The starting design is a 94-residue minibinder that lays its single strand alongside a strand of the target, a short chain oxidoreductase from Eurotiomycetes, with helices resting on either side.

Target sequence: MTETFHTNVTGTHNVTRAFLPLLREGRGKLVVNISTTLGSMTLAPVYRGSPTPAYKITKAALNMLTVQYAQDYASEGFAFLAVSPGWLQTDLGGSRADLPPATGAKAVLDIVQKATPSQNGKALNIHVPGWEENEGLNRYDGKEVPW

Starting design: MDEERKKRFKDAIEFLQALFKEIAKNREKVKSNLSSAVLMRFALEELDDEEKARLAYLFLKELFGIFGKKELKKKLDKAMEKNFGFSEDIFKKS

Modelled complex:
């Protein structure tokens, strides 16, 4: 728990702090945290079949970190989003994963291009046509992921 | 970097490579939202600060290169050196 939390949460915070001065000088003040729906407390009952409590708790903390940044920097025009890229058929994800990496990447890019200030501090799932009505982790409906 | 961390870092690189291919296909279409800095970070389990910074650097460096943002790229290189103590050449060997 402790090492996982420090690596995922503290490290994410340190990287964000290092690049904030650069982002302040740009026009597109968007930060996207690649995350997962497994950190949703509301959806926790749906995800009982994935018994990774340390991972889930760490991702919930990253979701809160996203909200804190969104609140702290909104007056400067920043938007902070958490985005789940789906279960991808990378070497780590394996051939049984849901989506080719290109499919996940295209869906994430679509979110980035369509991001609006109203989405600041939110967690979003990708949208993949044909995957909108699946159950649990295999659903890619493009909707806000509840905290 | 142990074997699990190597796998997670490679996984993030695979995703970024896929993302850059999509950006390249749609360069004119994506330009308006990516005309300045967009930080994409990976909340990846088991990666340390340097590994996460490398991924963010790769993303921003390639993005700035694609859209001709030379001044932002120089500032990015300075920020990486200042905060993480490494140069732009570290990716030529990974």
């Amino acid at each position: 728990m402790t090492e996982t939390f420090h690596t995922n949460v503290t490290g994410t915070h340190n990287v964000t702090r290092a690049f904030l001065p650069l982002l302040r000088e740009g026009r597109g003040k968007l930060v996207v945290n690649i995350s997962t729906t497994l950190g949703s407390m509301t959806l926790a009952p749906v995800y009982r079949g994935s018994p990774t409590p340390a991972y889930k708790i760490t991702k919930a903390a990253l979701n809160m970190l996203t909200v804190q940044y969104a609140q702290d920097y909104a007056s400067e025009g920043f938007a902070f989003l958490a985005v789940s890229p789906g279960w991808l058929q990378t070497d780590l994800g394996g051939s049984r994963a849901d989506l080719p990496p290109a499919t996940g990447a295209k869906a994430v890019l679509d979110i980035v291009q369509k991001a609006t200030p109203s989405q600041n501090g939110k967690a979003l799932n990708i949208h993949v046509p044909g995957w909108e009505e699946n159950e649990g982790l295999n659903r890619y409906d493009g909707k806000e992921v509840p905290w | 970097m142990d074997e699990e961390r190597k796998k997670r870092f490679k996984d993030a690189i695979e995703f970024l490579q896929a993302l850059f291919k999509e950006i390249a296909k749609n360069r004119e279409k994506v330009k308006s939202n990516l005309s300045s800095a967009v930080l994409m970070r990976f909340a990846l389990e088991e990666l340390d600060d340097e590994e996460k910074a490398r991924l963010a650097y790769l993303f921003l460096k390639e993005l700035f290169g694609i859209f001709g943002k030379k001044e932002l790229k120089k500032k990015l290189d300075k920020a990486m050196e200042k905060n993480f103590g490494f140069s732009e050449d570290i990716f030529k060997k990974s």

Binder L39 and R41 form backbone hydrogen bonds with target L30, V32 and I34. The binder's first helix sets F15 and L19 against the target surface around A105, while its third and fourth helices cover target F19. Structures and outcomes alike are computed, not measured, with each effect judged by how a model rates the predicted interface.

## Round 1: E22W and A43W

Mutating the binder with E22W and A43W lowers predicted affinity. E22 originally lies against target A105 and K106, and A43 against target L62. Either tryptophan may be too bulky, but the variant cannot be placed reliably, so its contacts are unknown.

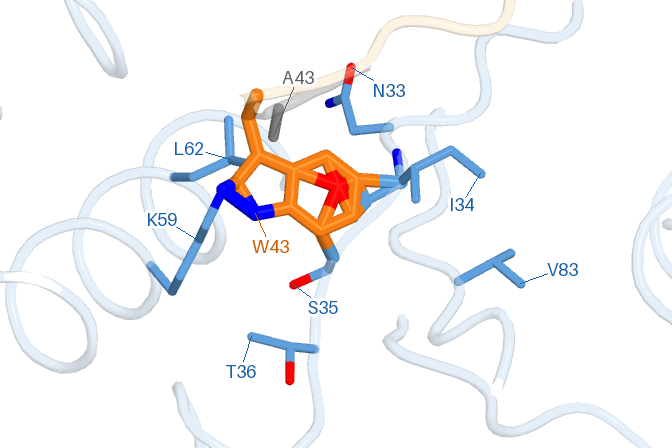
A43W near target I34, K59 and L62, with the old side chain gray, the new one orange and target residues blue. Only one of the repeated predictions is pictured each time, with dashes for its possible hydrogen bonds; a bond that most other predictions lack is treated as absent in the text.

## Round 2: E14D, A37Y and M40K

E14D, A37Y and M40K turn the starting design into a far poorer predicted binder. The original residues touch target T90, L23 and I34, respectively, and the variant has no dependable pose. A charge beside nonpolar target I34, or a large ring beside target L23, could be responsible.

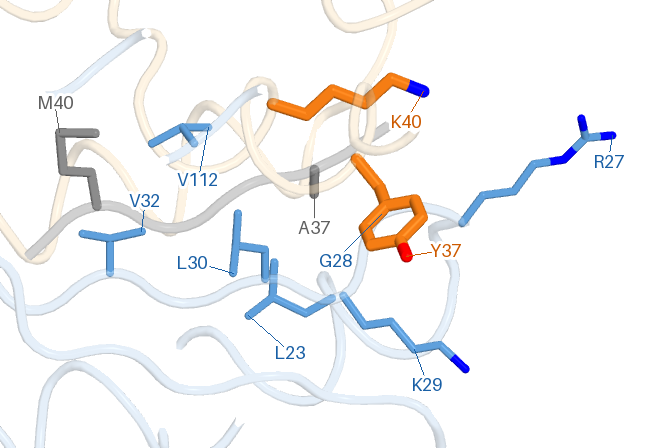
A37Y and M40K, overlaid on the earlier pose, near target L23, L30 and V32.

## Round 3: E14L and L19R

With E14L and L19R, predicted affinity is far lower, so the starting design stays. Placement is again uncertain. Leucine cannot reproduce E14's side-chain hydrogen bond to the backbone of target D91, and arginine brings charge where L19 meets nonpolar target A105 and L109. The latter seems costlier, though neither is tested alone.

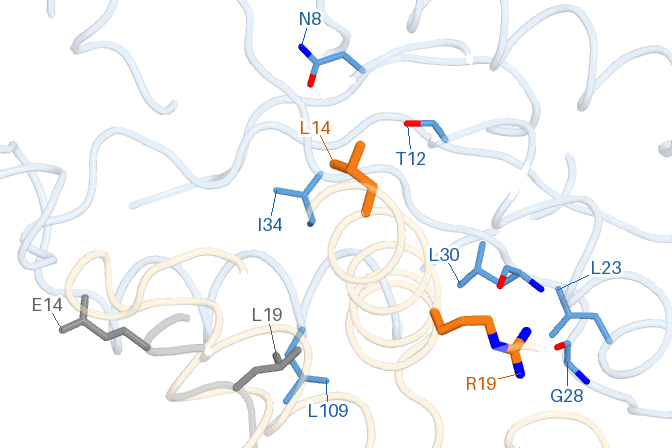
L19R and E14L, overlaid on the earlier pose, with target residues including L30, I34 and L109.

## Round 4: R8A and R41I

R8A and R41I give a better predicted binder, which becomes the best design so far. In the strand, I41 keeps the backbone pairing but trades arginine's hydrogen bonds to target T12, T16 and N33 for close contact with target T12, V15 and T16. A8 largely gives up target L92. Isoleucine favors strands and suits these methyl-bearing neighbors, a plausible source of the gain, although R8A may contribute.

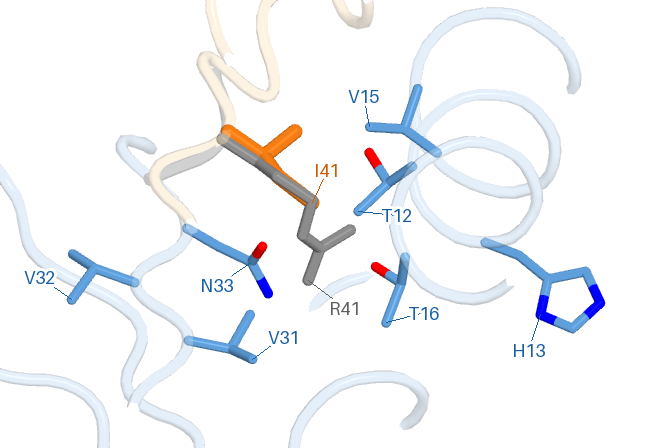
R41I among target T12, V15, T16 and N33.

## Round 5: E14N

E14N leaves predicted affinity about the same and is not kept. In the best design so far, E14 only grazes target T90, and asparagine finds no lasting partner. There is apparently little here to lose.

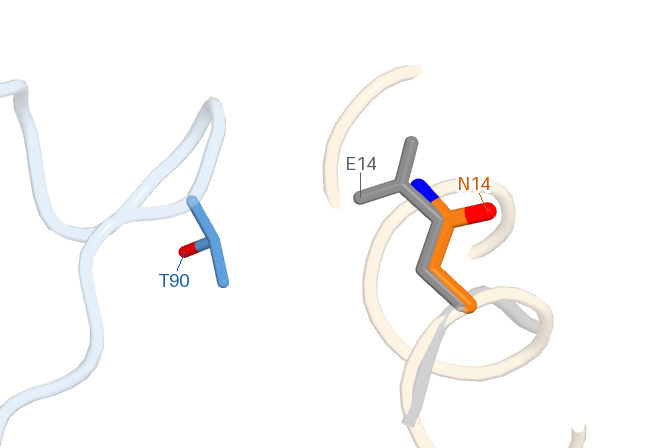
E14N beside target T90.

## Round 6: L44A and K52G

The pair L44A and K52G makes a poorer predicted binder. Binder position 44 is peripheral before and after, while K52 loses its hydrogen bond to the backbone of target T7. Glycine may also destabilize the third helix by making its backbone more flexible.

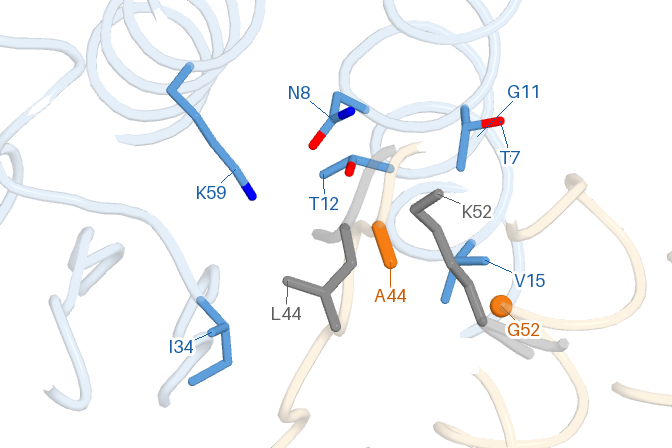
K52G and L44A near target T7, N8 and V15.

## Round 7: F42P

After F42P, predicted affinity is essentially unchanged, and phenylalanine stays. Its contact with target I34 dwindles with proline, while other contacts come and go. The aromatic ring appears dispensable.

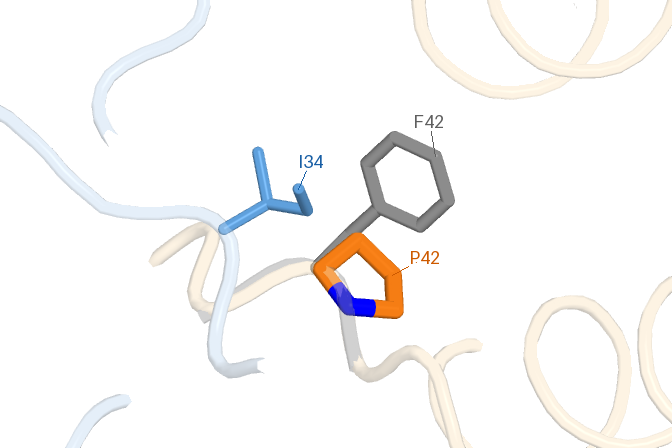
F42P beside target I34.

## Round 8: A37P

A37P raises predicted affinity and is carried forward. Proline retains alanine's contact with target L23 and adds target G26. Because its ring restricts the backbone, it may also steady the loop leading into the binder's strand, without the bulk of the tyrosine tried earlier.

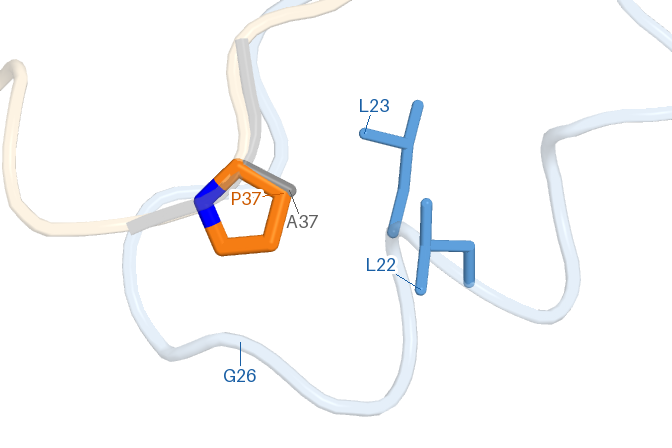
A37P near target L22, L23 and G26.

## Round 9: M40I and L47F

Combining M40I with L47F yields a poorer predicted binder. Position 40 still rests against target I34, and position 47 still only skims target T7, so local contacts do not explain the drop. Farther away, binder K10 loses its salt bridge to target D91, which may matter.

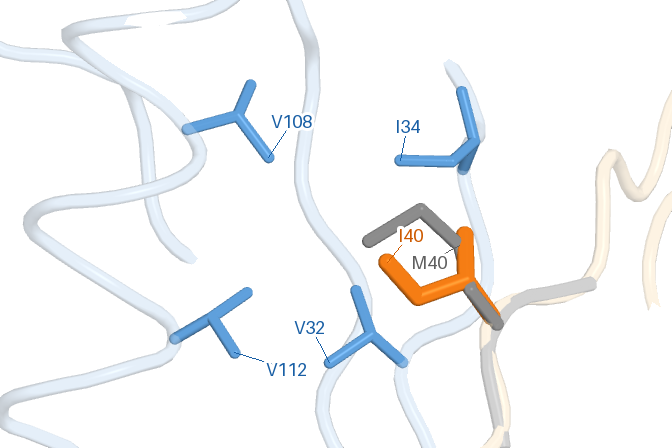
M40I among target V32, I34, V108 and V112.

## Round 10: V30Y, N33R and M40I

With V30Y, N33R and M40I, predicted affinity is higher, and all three are kept. Y30 offers a larger surface to the same target residues, L109 and Q113. R33 keeps hydrogen bonds to the target backbone at V112 and A115, loses the one at Q113, and newly lies along target L30 and V112. I40 still meets target I34, while binder P37 loses target G26.

Broader coverage by the second helix may explain the gain, but no mutation is isolated. M40I has now appeared in both a poorer and a better predicted binder, leaving its own effect unresolved.

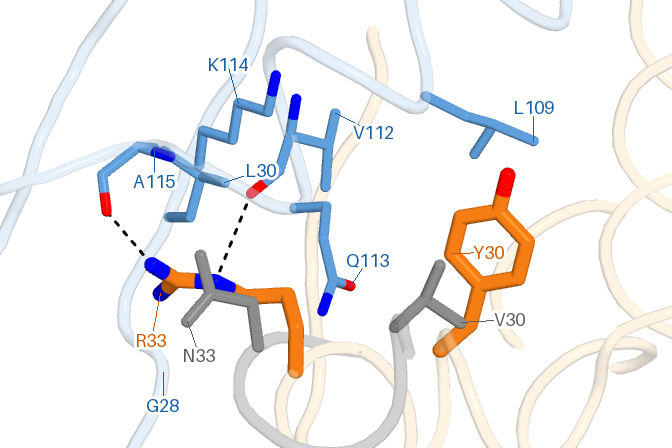
N33R and V30Y near target L30, L109, V112, Q113 and A115.

## Round 11: L19M and D48N

L19M and D48N produce a comparable predicted binder and are not adopted. Methionine preserves leucine's contacts with target A105 and L109 and adds target V108, suggesting that either nonpolar side chain serves. Position 48 has no persistent target contact in either form.

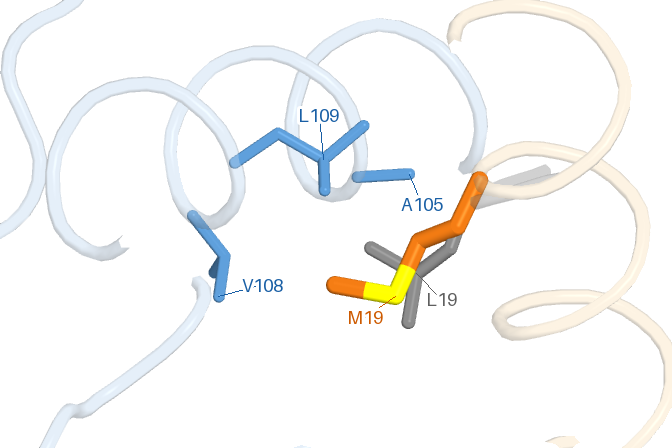
L19M beside target A105, V108 and L109.

## Round 12: E45Y

E45Y makes little difference to predicted affinity, so glutamate remains. The side chain switches from target Y55 to target L92, and binder L44 gains backbone hydrogen bonds. Losses elsewhere, including first-helix contacts with target D91, may offset these additions.

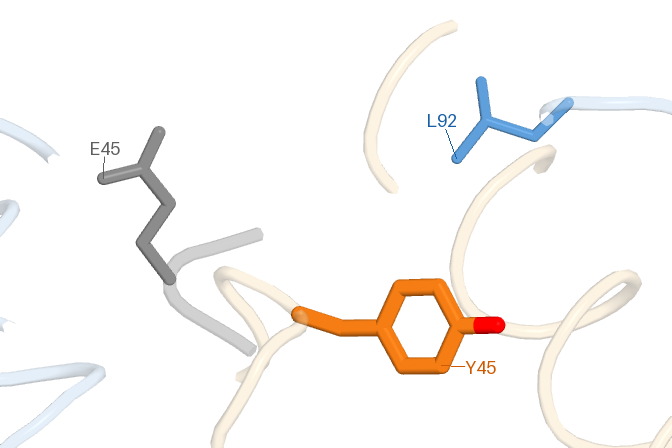
E45Y near target L92, with the old binder overlaid on the new pose.

## Round 13: L76F and N83D

Introducing L76F and N83D lowers predicted affinity. F76 touches target F19 and L22 just as leucine does, while D83 mostly loses contact with target A18. The larger ring may fit less well, or aspartate's charge may be unwelcome beside this nonpolar patch.

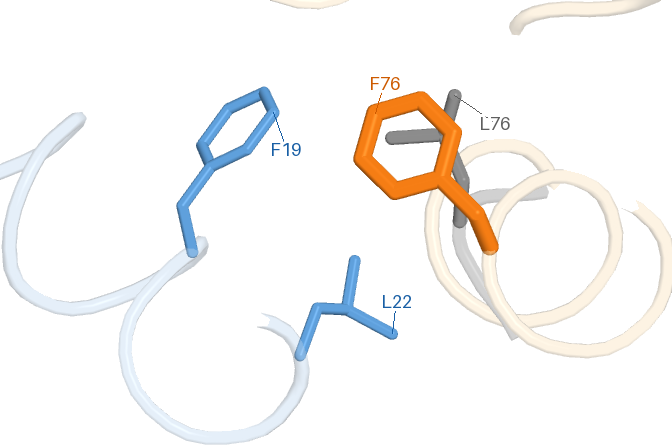
L76F against target F19 and L22.

## Round 14: S36Y

S36Y is neither a better nor a poorer predicted binder, and serine stays. Tyrosine settles against target G26 and R27, which serine only brushes. Extra contact with this target loop seems to add little.

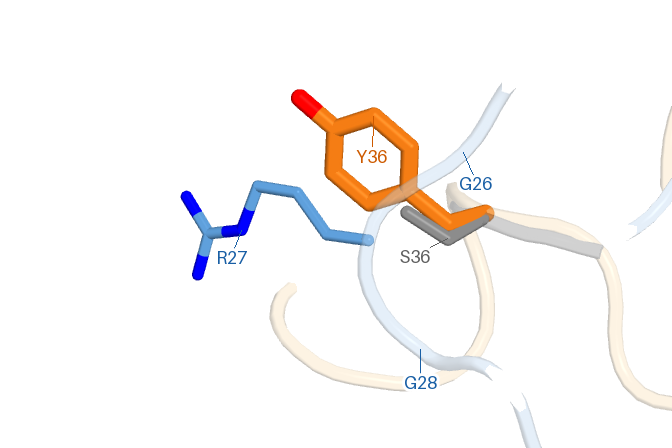
S36Y beside target G26, R27 and G28.

## Round 15: K7I, L19M and E45P

With K7I, L19M and E45P, predicted affinity holds roughly level, and none is kept. I7 still meets target D91 and L92, M19 still meets target A105 and L109, and P45 touches target N8 instead of Y55. The largely preserved contacts fit the tolerance already seen at binder positions 19 and 45.

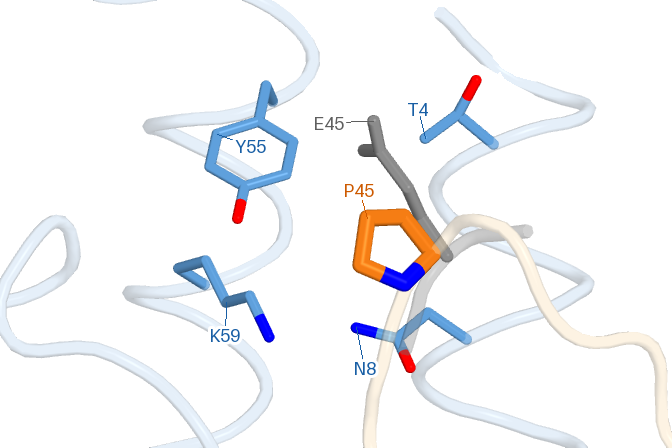
E45P near target T4, N8, Y55 and K59.

## The final design

The overall best comes from round 10 and is a far better predicted binder than the start, with a confidently modelled interface. It carries R8A, V30Y, N33R, A37P, M40I and R41I.

Final design: MDEERKKAFKDAIEFLQALFKEIAKNREKYKSRLSSPVLIIFALEELDDEEKARLAYLFLKELFGIFGKKELKKKLDKAMEKNFGFSEDIFKKS

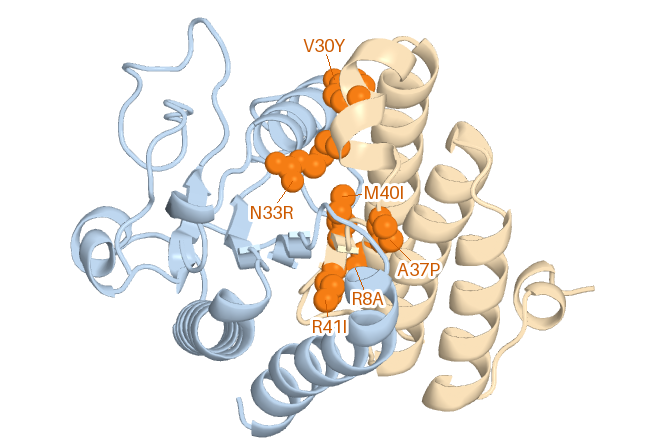
The final complex, with the target pale blue, the binder pale orange and side chains that differ from the start as orange spheres.

## What this target wants

The predictions favor a binder strand paired with target L30, V32 and I34, bearing nonpolar side chains at binder positions 39 to 41. Proline at 37, just before that strand, is the only improvement traced to a single mutation.

Around the strand, the favored design places nonpolar F15 and L19 near target A105, with methionine also tolerated at 19. Binder K10 supplies a positive charge to target D91, and binder D11 hydrogen bonds to the same loop. Large side chains at 30 and 33 cover target L109, V112 and Q113, while binder L76 and F84 cover the nonpolar patch around target F19. Binder positions 14, 36, 42 and 45 each accept a mutation without predicted benefit.

The predictions discourage charge at binder positions 19, 40 and 83, large rings at 22, 37, 43, 47 and 76, and trimming 44 and 52 to alanine and glycine. Each of these warnings comes from combined mutations, so the individual culprits remain uncertain.